The target was a bacterial PH domain-containing protein.

Target sequence: MGTMSTKIKEWISLVREKVKNGGVSESDLDQLEQMLQVKYRRQRLLYLQATTPSIRSSVIGMAQHEPVNGSITQIEPNTDDWKYQTVHDAIVDGWQAIFFPDQRTNFDDQEIDILGYEFILQKMEIYDE

Starting binder: GKRQLLQLPPELRRRVQRLIDQQEREGEEIRLNVTLGGRRYEARPVLAEYEDEEDPEEEPAPALELEEQ

In silico complex, binder last:
């Protein structure tokens, strides 16, 4: 269970000492609640290629990464399966953009990718383990 | 690497068709470098049948054949 299990064990050790000296505070419980929340939340990633750096331009490529053991980033090769026509549509559906392409296109003109400009979005989802 | 076929939206199909026509005129394969999903691929313009069960007689259309670098 990696780093999260270690952090919970450390929290228990600290709180065990507090029981001797007047008990557990609300702040201690809030800290544990936050650790459990982080342990169970995982980042789904969505890669959208768009025709321009605008979030309103057309999506021309899509890939996804599911935050499960052994997964790899998967290209969505069939345009019929795409849920979003623009980056904006994905944002409305609850994705949060975390990487925006560089708007200074003149520096990169000779390396213009035929798949346009890549945006990276995340959606934090709760997973049980 | 593994190769896979990338279907294209209509606007991009016309651009890729022009690359296919160029390959035929010049007799040289065109290879592109693209990024998708945070990875780099070598892309080749090709004609391919799209899997569209509603129109089984659909002609081959421009696509990109991707090979991870």
């Amino acid at each position: 269970m990696g780093t999260m299990s270690t952090k919970i064990k450390e929290w228990i050790s600290l709180v065990r000492e507090k029981v001797k000296n007047g008990g557990v505070s609300e702040s201690d419980l809030d800290q544990l609640e936050q650790m459990l929340q982080v342990k169970y939340r995982r980042q789904r990633l969505l890669y959208l290629q768009a025709t321009t750096p605008s979030i309103r331009s057309s999506v021309i490529g899509m890939a996804q990464h599911e935050p499960v053991n052994g997964s790899i980033t998967q290209i969505e090769p069939n345009t019929d399966d795409w849920k979003y026509q623009t980056v904006h549509d994905a944002i409305v559906d609850g994705w949060q953009a975390i990487f925006f392409p560089d708007q200074r296109t003149n520096f990169d003109d000779q390396e213009i990718d035929i798949l346009g400009y890549e945006f990276i979005l995340q959606k934090m989802e709760i997973y049980d383990e | 690497g593994k190769r896979q076929l990338l279907q294209l939206p209509p606007e991009l199909r016309r651009r890729v068709q022009r690359l296919i026509d160029q390959q035929e005129r010049e007799g040289e394969e065109i290879r592109l470098n693209v990024t998708l999903g945070g990875r780099r691929y070598e892309a080749r313009p090709v004609l391919a049948e799209y899997e569209d069960e509603e129109d089984p007689e659909e002609e081959p259309a421009p696509a990109l054949e991707l090979e991870e670098q």

All structures and changes in binding described here were predicted by a model, and none was measured experimentally.

## Variant 1: L12F and L32W

With L12F and L32W, the model judged the binder less likely to bind. The binder's L12, in its first helix, had packed against the target's I60 and I114, whereas phenylalanine reached only I60. On the binder's second strand, tryptophan kept L32's contact with target I114. The aromatic rings added bulk without finding new partners, and the starting design remained the incumbent.

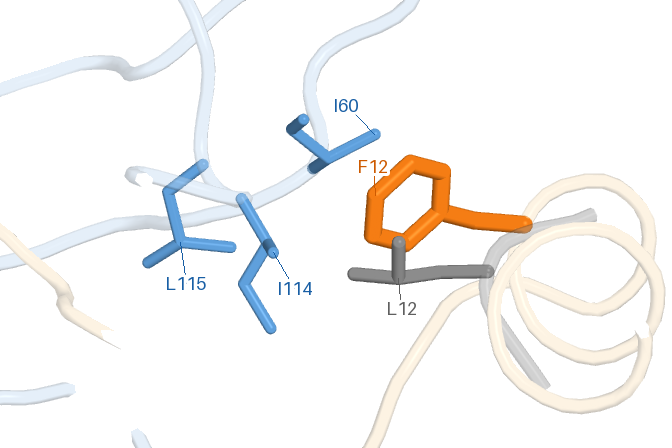
L12F near target I60, I114 and L115, with the old side chain gray, the new one orange and target residues blue. These views use one predicted model apiece and draw its polar contacts as dashes; the text counts only contacts that most of the models share.

## Variant 2: P9R and V16R

P9R and V16R made predicted binding much less likely. The binder's loop residue P9 had rested on target I60 and W82, while V16 in the helix just grazed target I114. The model could not place this variant with confidence. Long, charged arginines probably suited these nonpolar surroundings poorly.

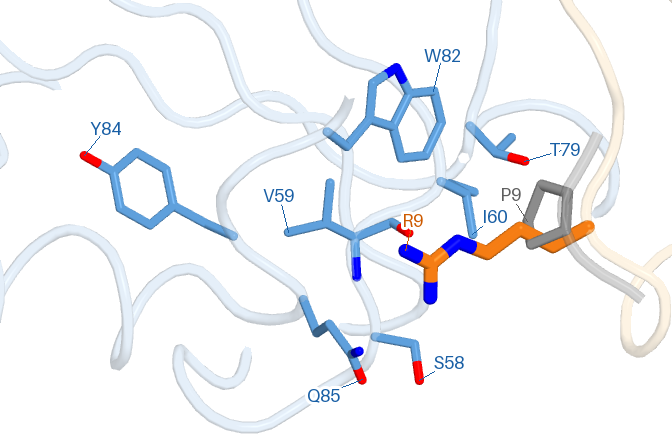
P9R beside target I60, T79 and W82.

## Variant 3: Q4F and P9N

Pairing Q4F with P9N left the binder far less likely to bind, by the model. Q4, on the binder's first strand, had lain against target I75. No reliable complex emerged, so the new contacts were unknown. Asparagine offered neither proline's nonpolar ring nor its backbone restraint, though Q4F may also have contributed.

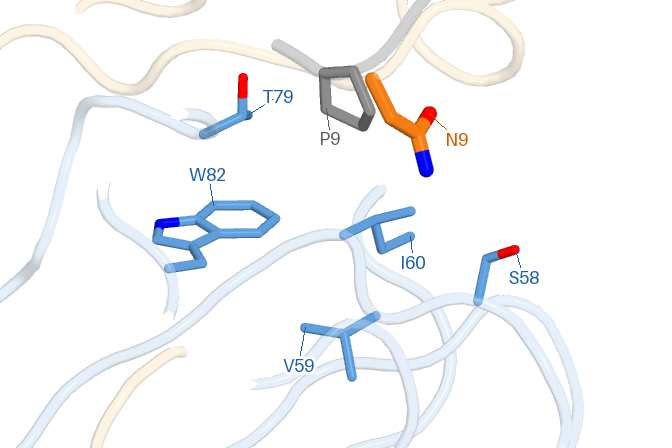
P9N with target I60, T79 and W82.

## Variant 4: P9A and E28R

The modelled likelihood of binding fell sharply with P9A and E28R. Alanine still touched target I60 but no longer reached W82. Binder loop position 28 had no consistent target contact with either side chain. The binder's L6 also lost target L115, and its Q7 traded packing on target P77 for T79. Binder V16 settled against target I114, but the overall loss suggested that proline had helped seat the loop.

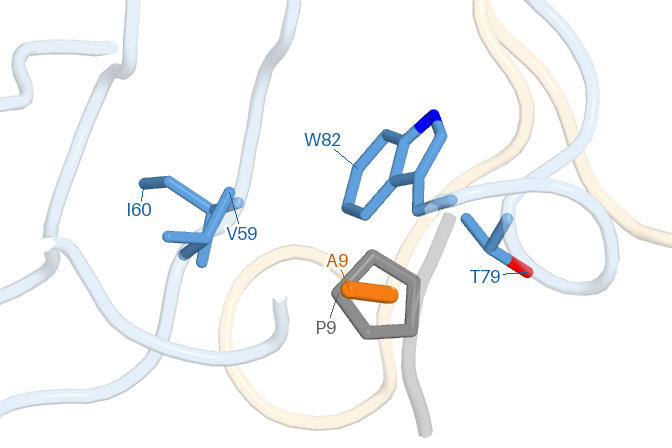
P9A near target I60 and W82.

## Variant 5: L5V and L36T

A variant carrying L5V and L36T was rated much less likely to bind. The binder's L5, on the first strand, only brushed target P77, but L36, on the second, nestled among target Q49, G61, M62, A63, I75 and L115. The variant's placement was uncertain. Putting a small, polar threonine into that largely nonpolar pocket seemed the likelier cause.

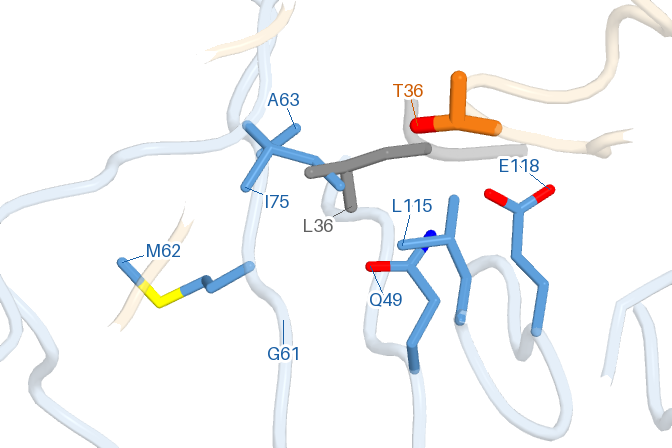
L36T among target Q49, M62, I75 and L115.

## Variant 6: T35V and Y41E

After T35V and Y41E, binding became far less likely in the model. The backbone of the binder's T35 had hydrogen-bonded to target Q49 and D113, and Y41, on the third strand, had packed on target I75. No dependable arrangement was found. Valine could in principle keep backbone bonds, so exchanging the aromatic ring for a charge was the more obvious suspect.

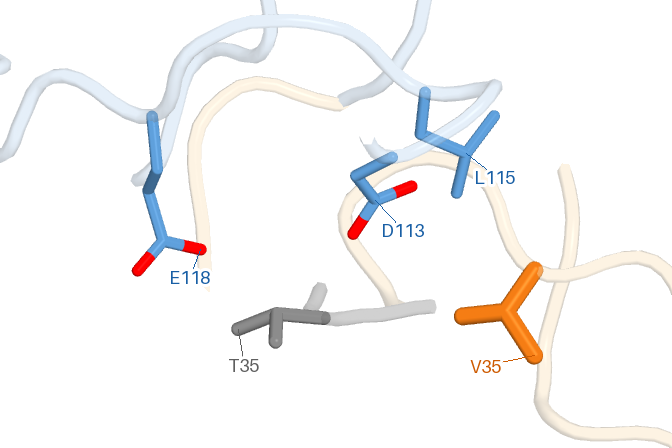
T35V near target D113, L115 and E118, with the variant overlaid on the incumbent's pose.

## Variant 7: E51K and L66M

E51K and L66M left the binder about as likely to bind, by the model. Binder loop position 51 had no lasting target contact with either charge. On the fourth strand, methionine skimmed target I75 just as leucine had. Both positions appeared peripheral, and neither replacement was kept.

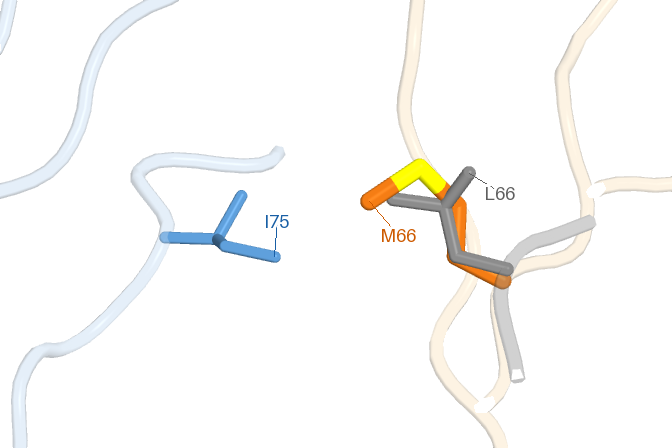
L66M near target I75.

## Variant 8: Q4F and P9L

The model found the combination of Q4F and P9L much less likely to bind. The binder's F4 retained the contact with target I75. Its L9 kept target W82 but exchanged I60 for T79, and its L6 picked up target P77. Since leucine is also nonpolar, proline's shape or rigidity may have mattered, although the effect of Q4F could not be separated.

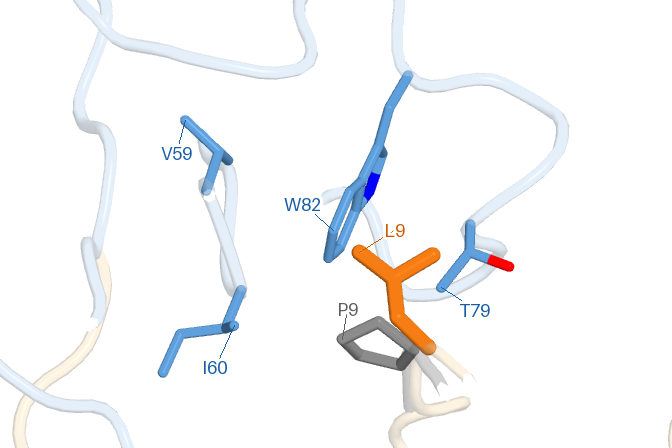
P9L beside target I60, T79 and W82.

## Variant 9: V34R and Y41W

V34R with Y41W greatly lowered the predicted chance of binding. The binder's V34, on the second strand, had packed against target D113 and L115, and its Y41 against target I75. The model gave no trustworthy complex. Arginine might have complemented the aspartate, but both replacements were larger and may have crowded the interface.

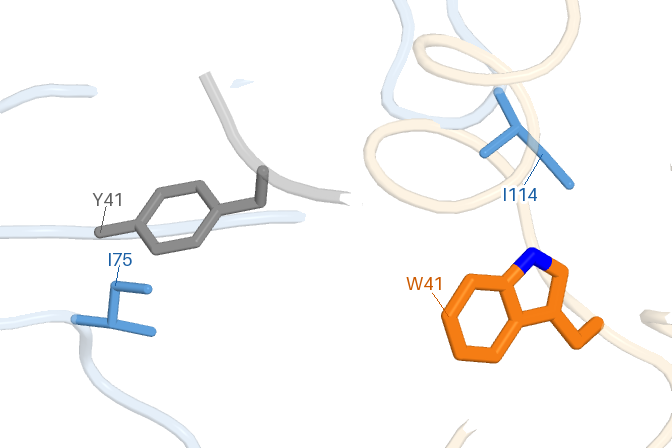
Y41W near target I75 and I114, with the variant superimposed on the incumbent's pose.

## Variant 10: L32E and L36I

With L32E and L36I, the design was less likely to bind according to the model. The binder's E32 kept target I114 and added I112, putting a charge beside nonpolar side chains. Its I36 retained target I75 and L115 but lost Q49, G61, M62 and A63. Backbone hydrogen bonds from binder T35 to target D113 and binder G38 to target E118 also disappeared. New packing by binder L6 and L64 apparently did not compensate.

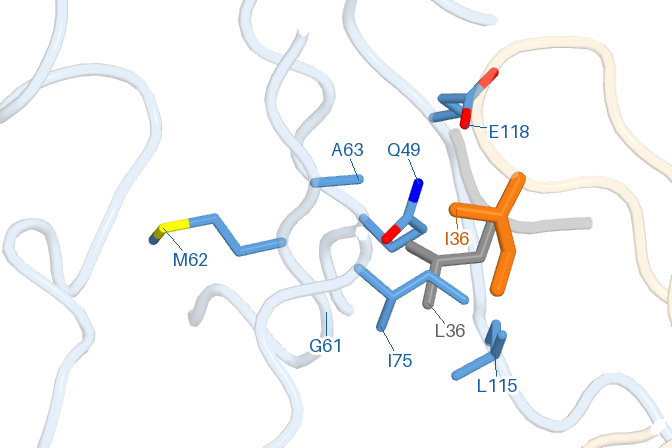
L36I among target Q49, M62, I75 and L115.

## Variant 11: E11Q and Y41N

E11Q and Y41N produced a variant that the model considered far less likely to bind. The binder's helical E11 had made only glancing contact with target T51. The new complex was too uncertain to interpret, but asparagine would have offered much less surface than the binder's Y41 for covering target I75.

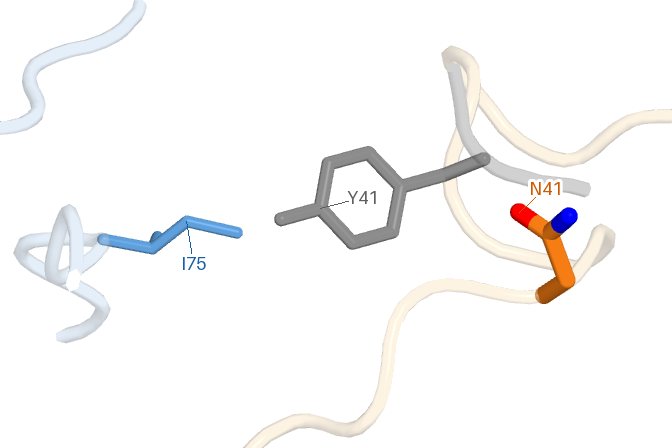
Y41N near target I75, with the variant overlaid on the incumbent's pose.

## Variant 12: Q7L and G37R

Predicted binding became much less likely with Q7L and G37R. The binder's Q7 had packed on target P77 and N78 and hydrogen-bonded to the backbones of P77 and T79. The backbone of binder G37, in the turn after the second strand, had bonded to target E118. The variant could not be positioned reliably. Glycine permits backbone angles that other residues resist, so arginine may have strained the turn.

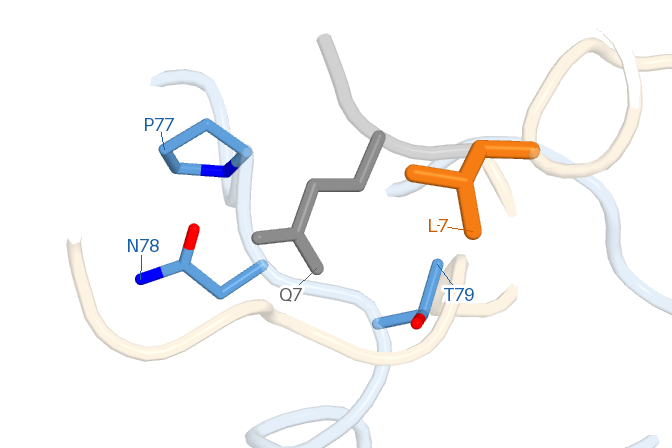
Q7L beside target P77, N78 and T79, with the variant superimposed on the incumbent's pose.

## Variant 13: P9F and G37N

By the model, P9F and G37N left the binder far less likely to bind. No credible complex was obtained. The replacements altered both the binder's proline against target I60 and W82 and its glycine bonded to target E118. Either could have disturbed the shape of a contact loop.

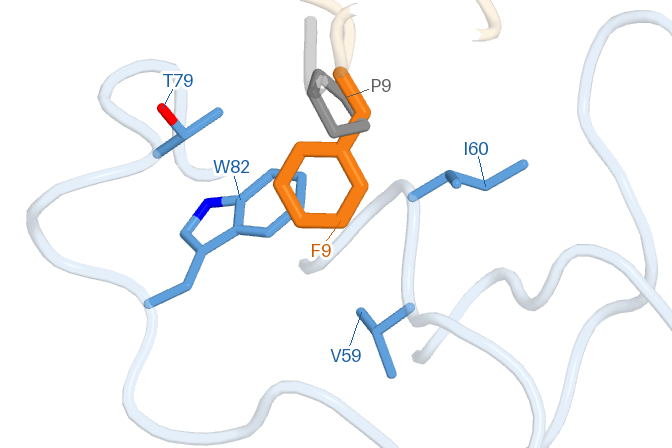
P9F near target I60, T79 and W82.

## Variant 14: R15V and G38Y

R15V together with G38Y cut the modelled likelihood of binding steeply. R15, in the binder's helix, had lightly touched target I114, while its G38 had made a backbone hydrogen bond to target E118. The variant's position remained unresolved, and a bulky tyrosine may not have fitted the turn.

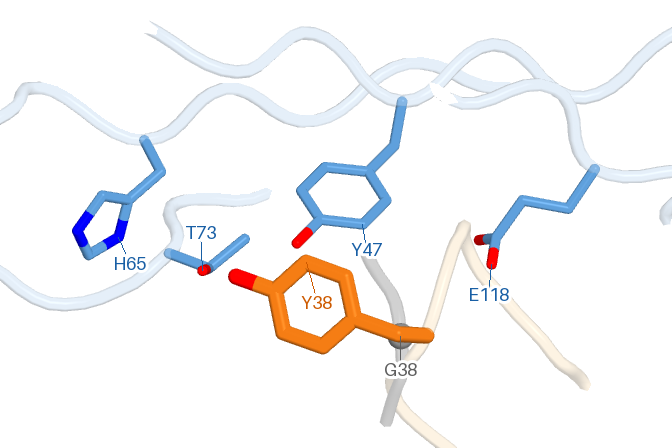
G38Y near target Y47, H65, T73 and E118, with the variant overlaid on the incumbent's pose.

## Variant 15: Q4E and R39K

Q4E and R39K made the binder more likely to bind, by the model. Binder position 4 moved from target I75 to S71 and I72. On the third strand, K39 lost arginine's faint contact with target I72 and T73. The binder's L5 gained a backbone hydrogen bond to target Q74, its L6 packed on Q74, and its P9 reached target I75.

The binder had apparently shifted along this target loop, with L36 now resting on target T73 and I75. The new seating may have explained the gain, though neither replacement could be credited alone. This variant became the incumbent, carrying both forward.

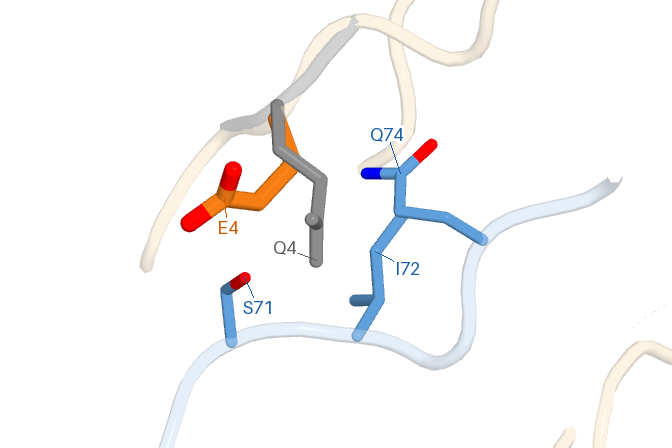
Q4E beside target S71, I72 and Q74, with the previous binder overlaid on the variant's pose.

## Variant 16: P9I and L36Q

Against the new incumbent, P9I and L36Q were predicted to be much less likely to bind. The binder's P9 had lain against target I75, P77 and W82, and its L36 against target T73 and I75. The model could not dock the variant convincingly. Losing the proline ring and making position 36 polar could each have loosened the hold on target I75.

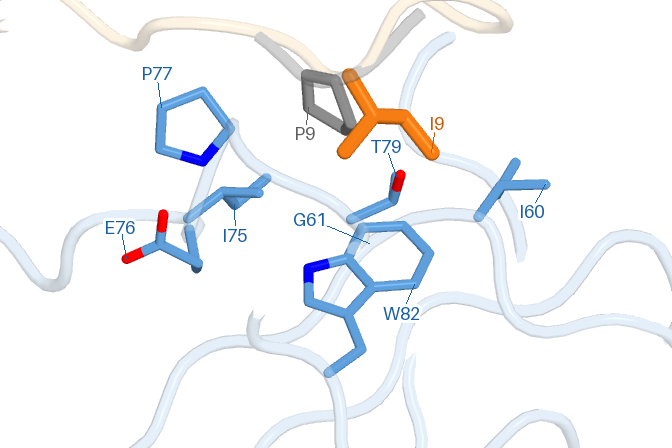
P9I near target I75, P77 and W82, with the variant superimposed on the incumbent's pose.

## Variant 17: E4K and E53P

The model's likelihood of binding declined with E4K and E53P. The binder's K4 hydrogen-bonded to the backbone of target T73 instead of packing on S71 and I72. Binder loop position 53 had no regular target contact before or after. Binder L5 and L6 lost their contacts with target Q74, and binder T35 its backbone bond to target D113. The charge reversal may have unsettled the first strand, and the incumbent stood.

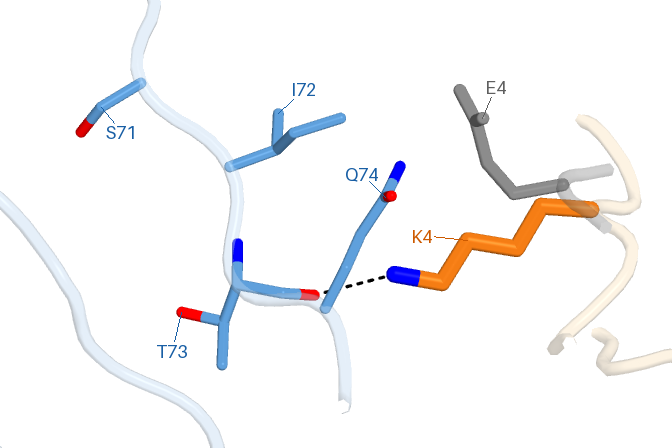
E4K beside target S71, I72, T73 and Q74.

## Variant 18: Q7L and L36I

With Q7L and L36I, the binder was more likely to bind in the model's estimate. Its L7 kept the packing on target P77, a natural partner for a nonpolar side chain. Its I36 held target I75 and exchanged T73 for Q74 and L115. Binder E4 gained a hydrogen bond to target Q74, while binder L12 and R15 reached target I75 and I60, respectively. The binder's E4 lost target I72, its L5 the bond to Q74, and its L6 the contact with L115.

Each replacement had earlier appeared in a poorer variant, so its effect probably depended on the accompanying replacement or the shifted seating. Both were kept.

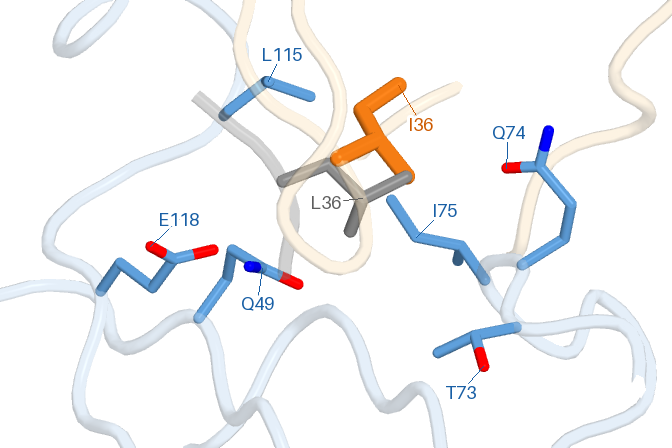
L36I among target T73, Q74, I75 and L115.

## The resulting design

Variant 18 was the best overall, combining Q4E, Q7L, L36I and R39K. The model placed it confidently and rated it far more likely to bind than the starting design.

Final binder: GKRELLLLPPELRRRVQRLIDQQEREGEEIRLNVTIGGKRYEARPVLAEYEDEEDPEEEPAPALELEEQ

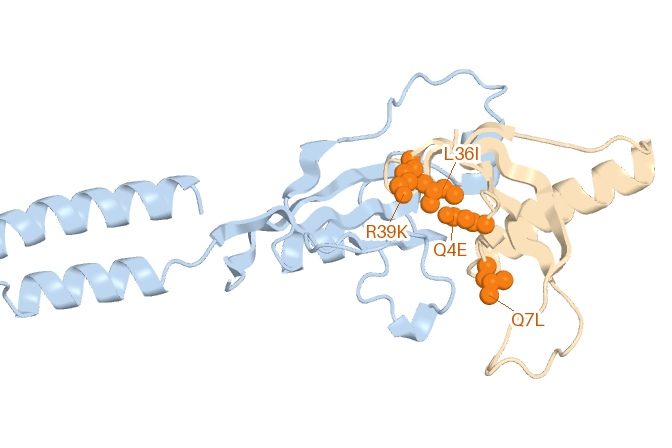
The final complex, with the target pale blue, the binder pale orange and side chains that differ from the start as orange spheres.

## What the predictions favored

The predictions favored nonpolar coverage of two target regions. Around the target's I75, P77 and W82, the binder used L6, L7, P9, L12 and I36. On the target's I60, I114 and L115, it used L12, L19, L32, V34 and I36, helped by the stem of R15. Medium-sized aliphatic side chains suited most of these sites, with proline at 9.

Polar contacts bordered this packing. The binder's E4 and Y41 hydrogen-bonded to target Q74, and its R15 to the backbone of target D113. Target E111 formed a salt bridge with binder R40 and a hydrogen bond with the backbone of binder T35.

Because replacements always came in pairs, the cautions were inferences. Every variant that replaced the binder's P9, G37, G38 or Y41 was predicted to be much less likely to bind. The predictions also argued against aromatic bulk at binder positions 12 and 32, charge at 32 or 34, polar side chains at 36, and lysine at 4.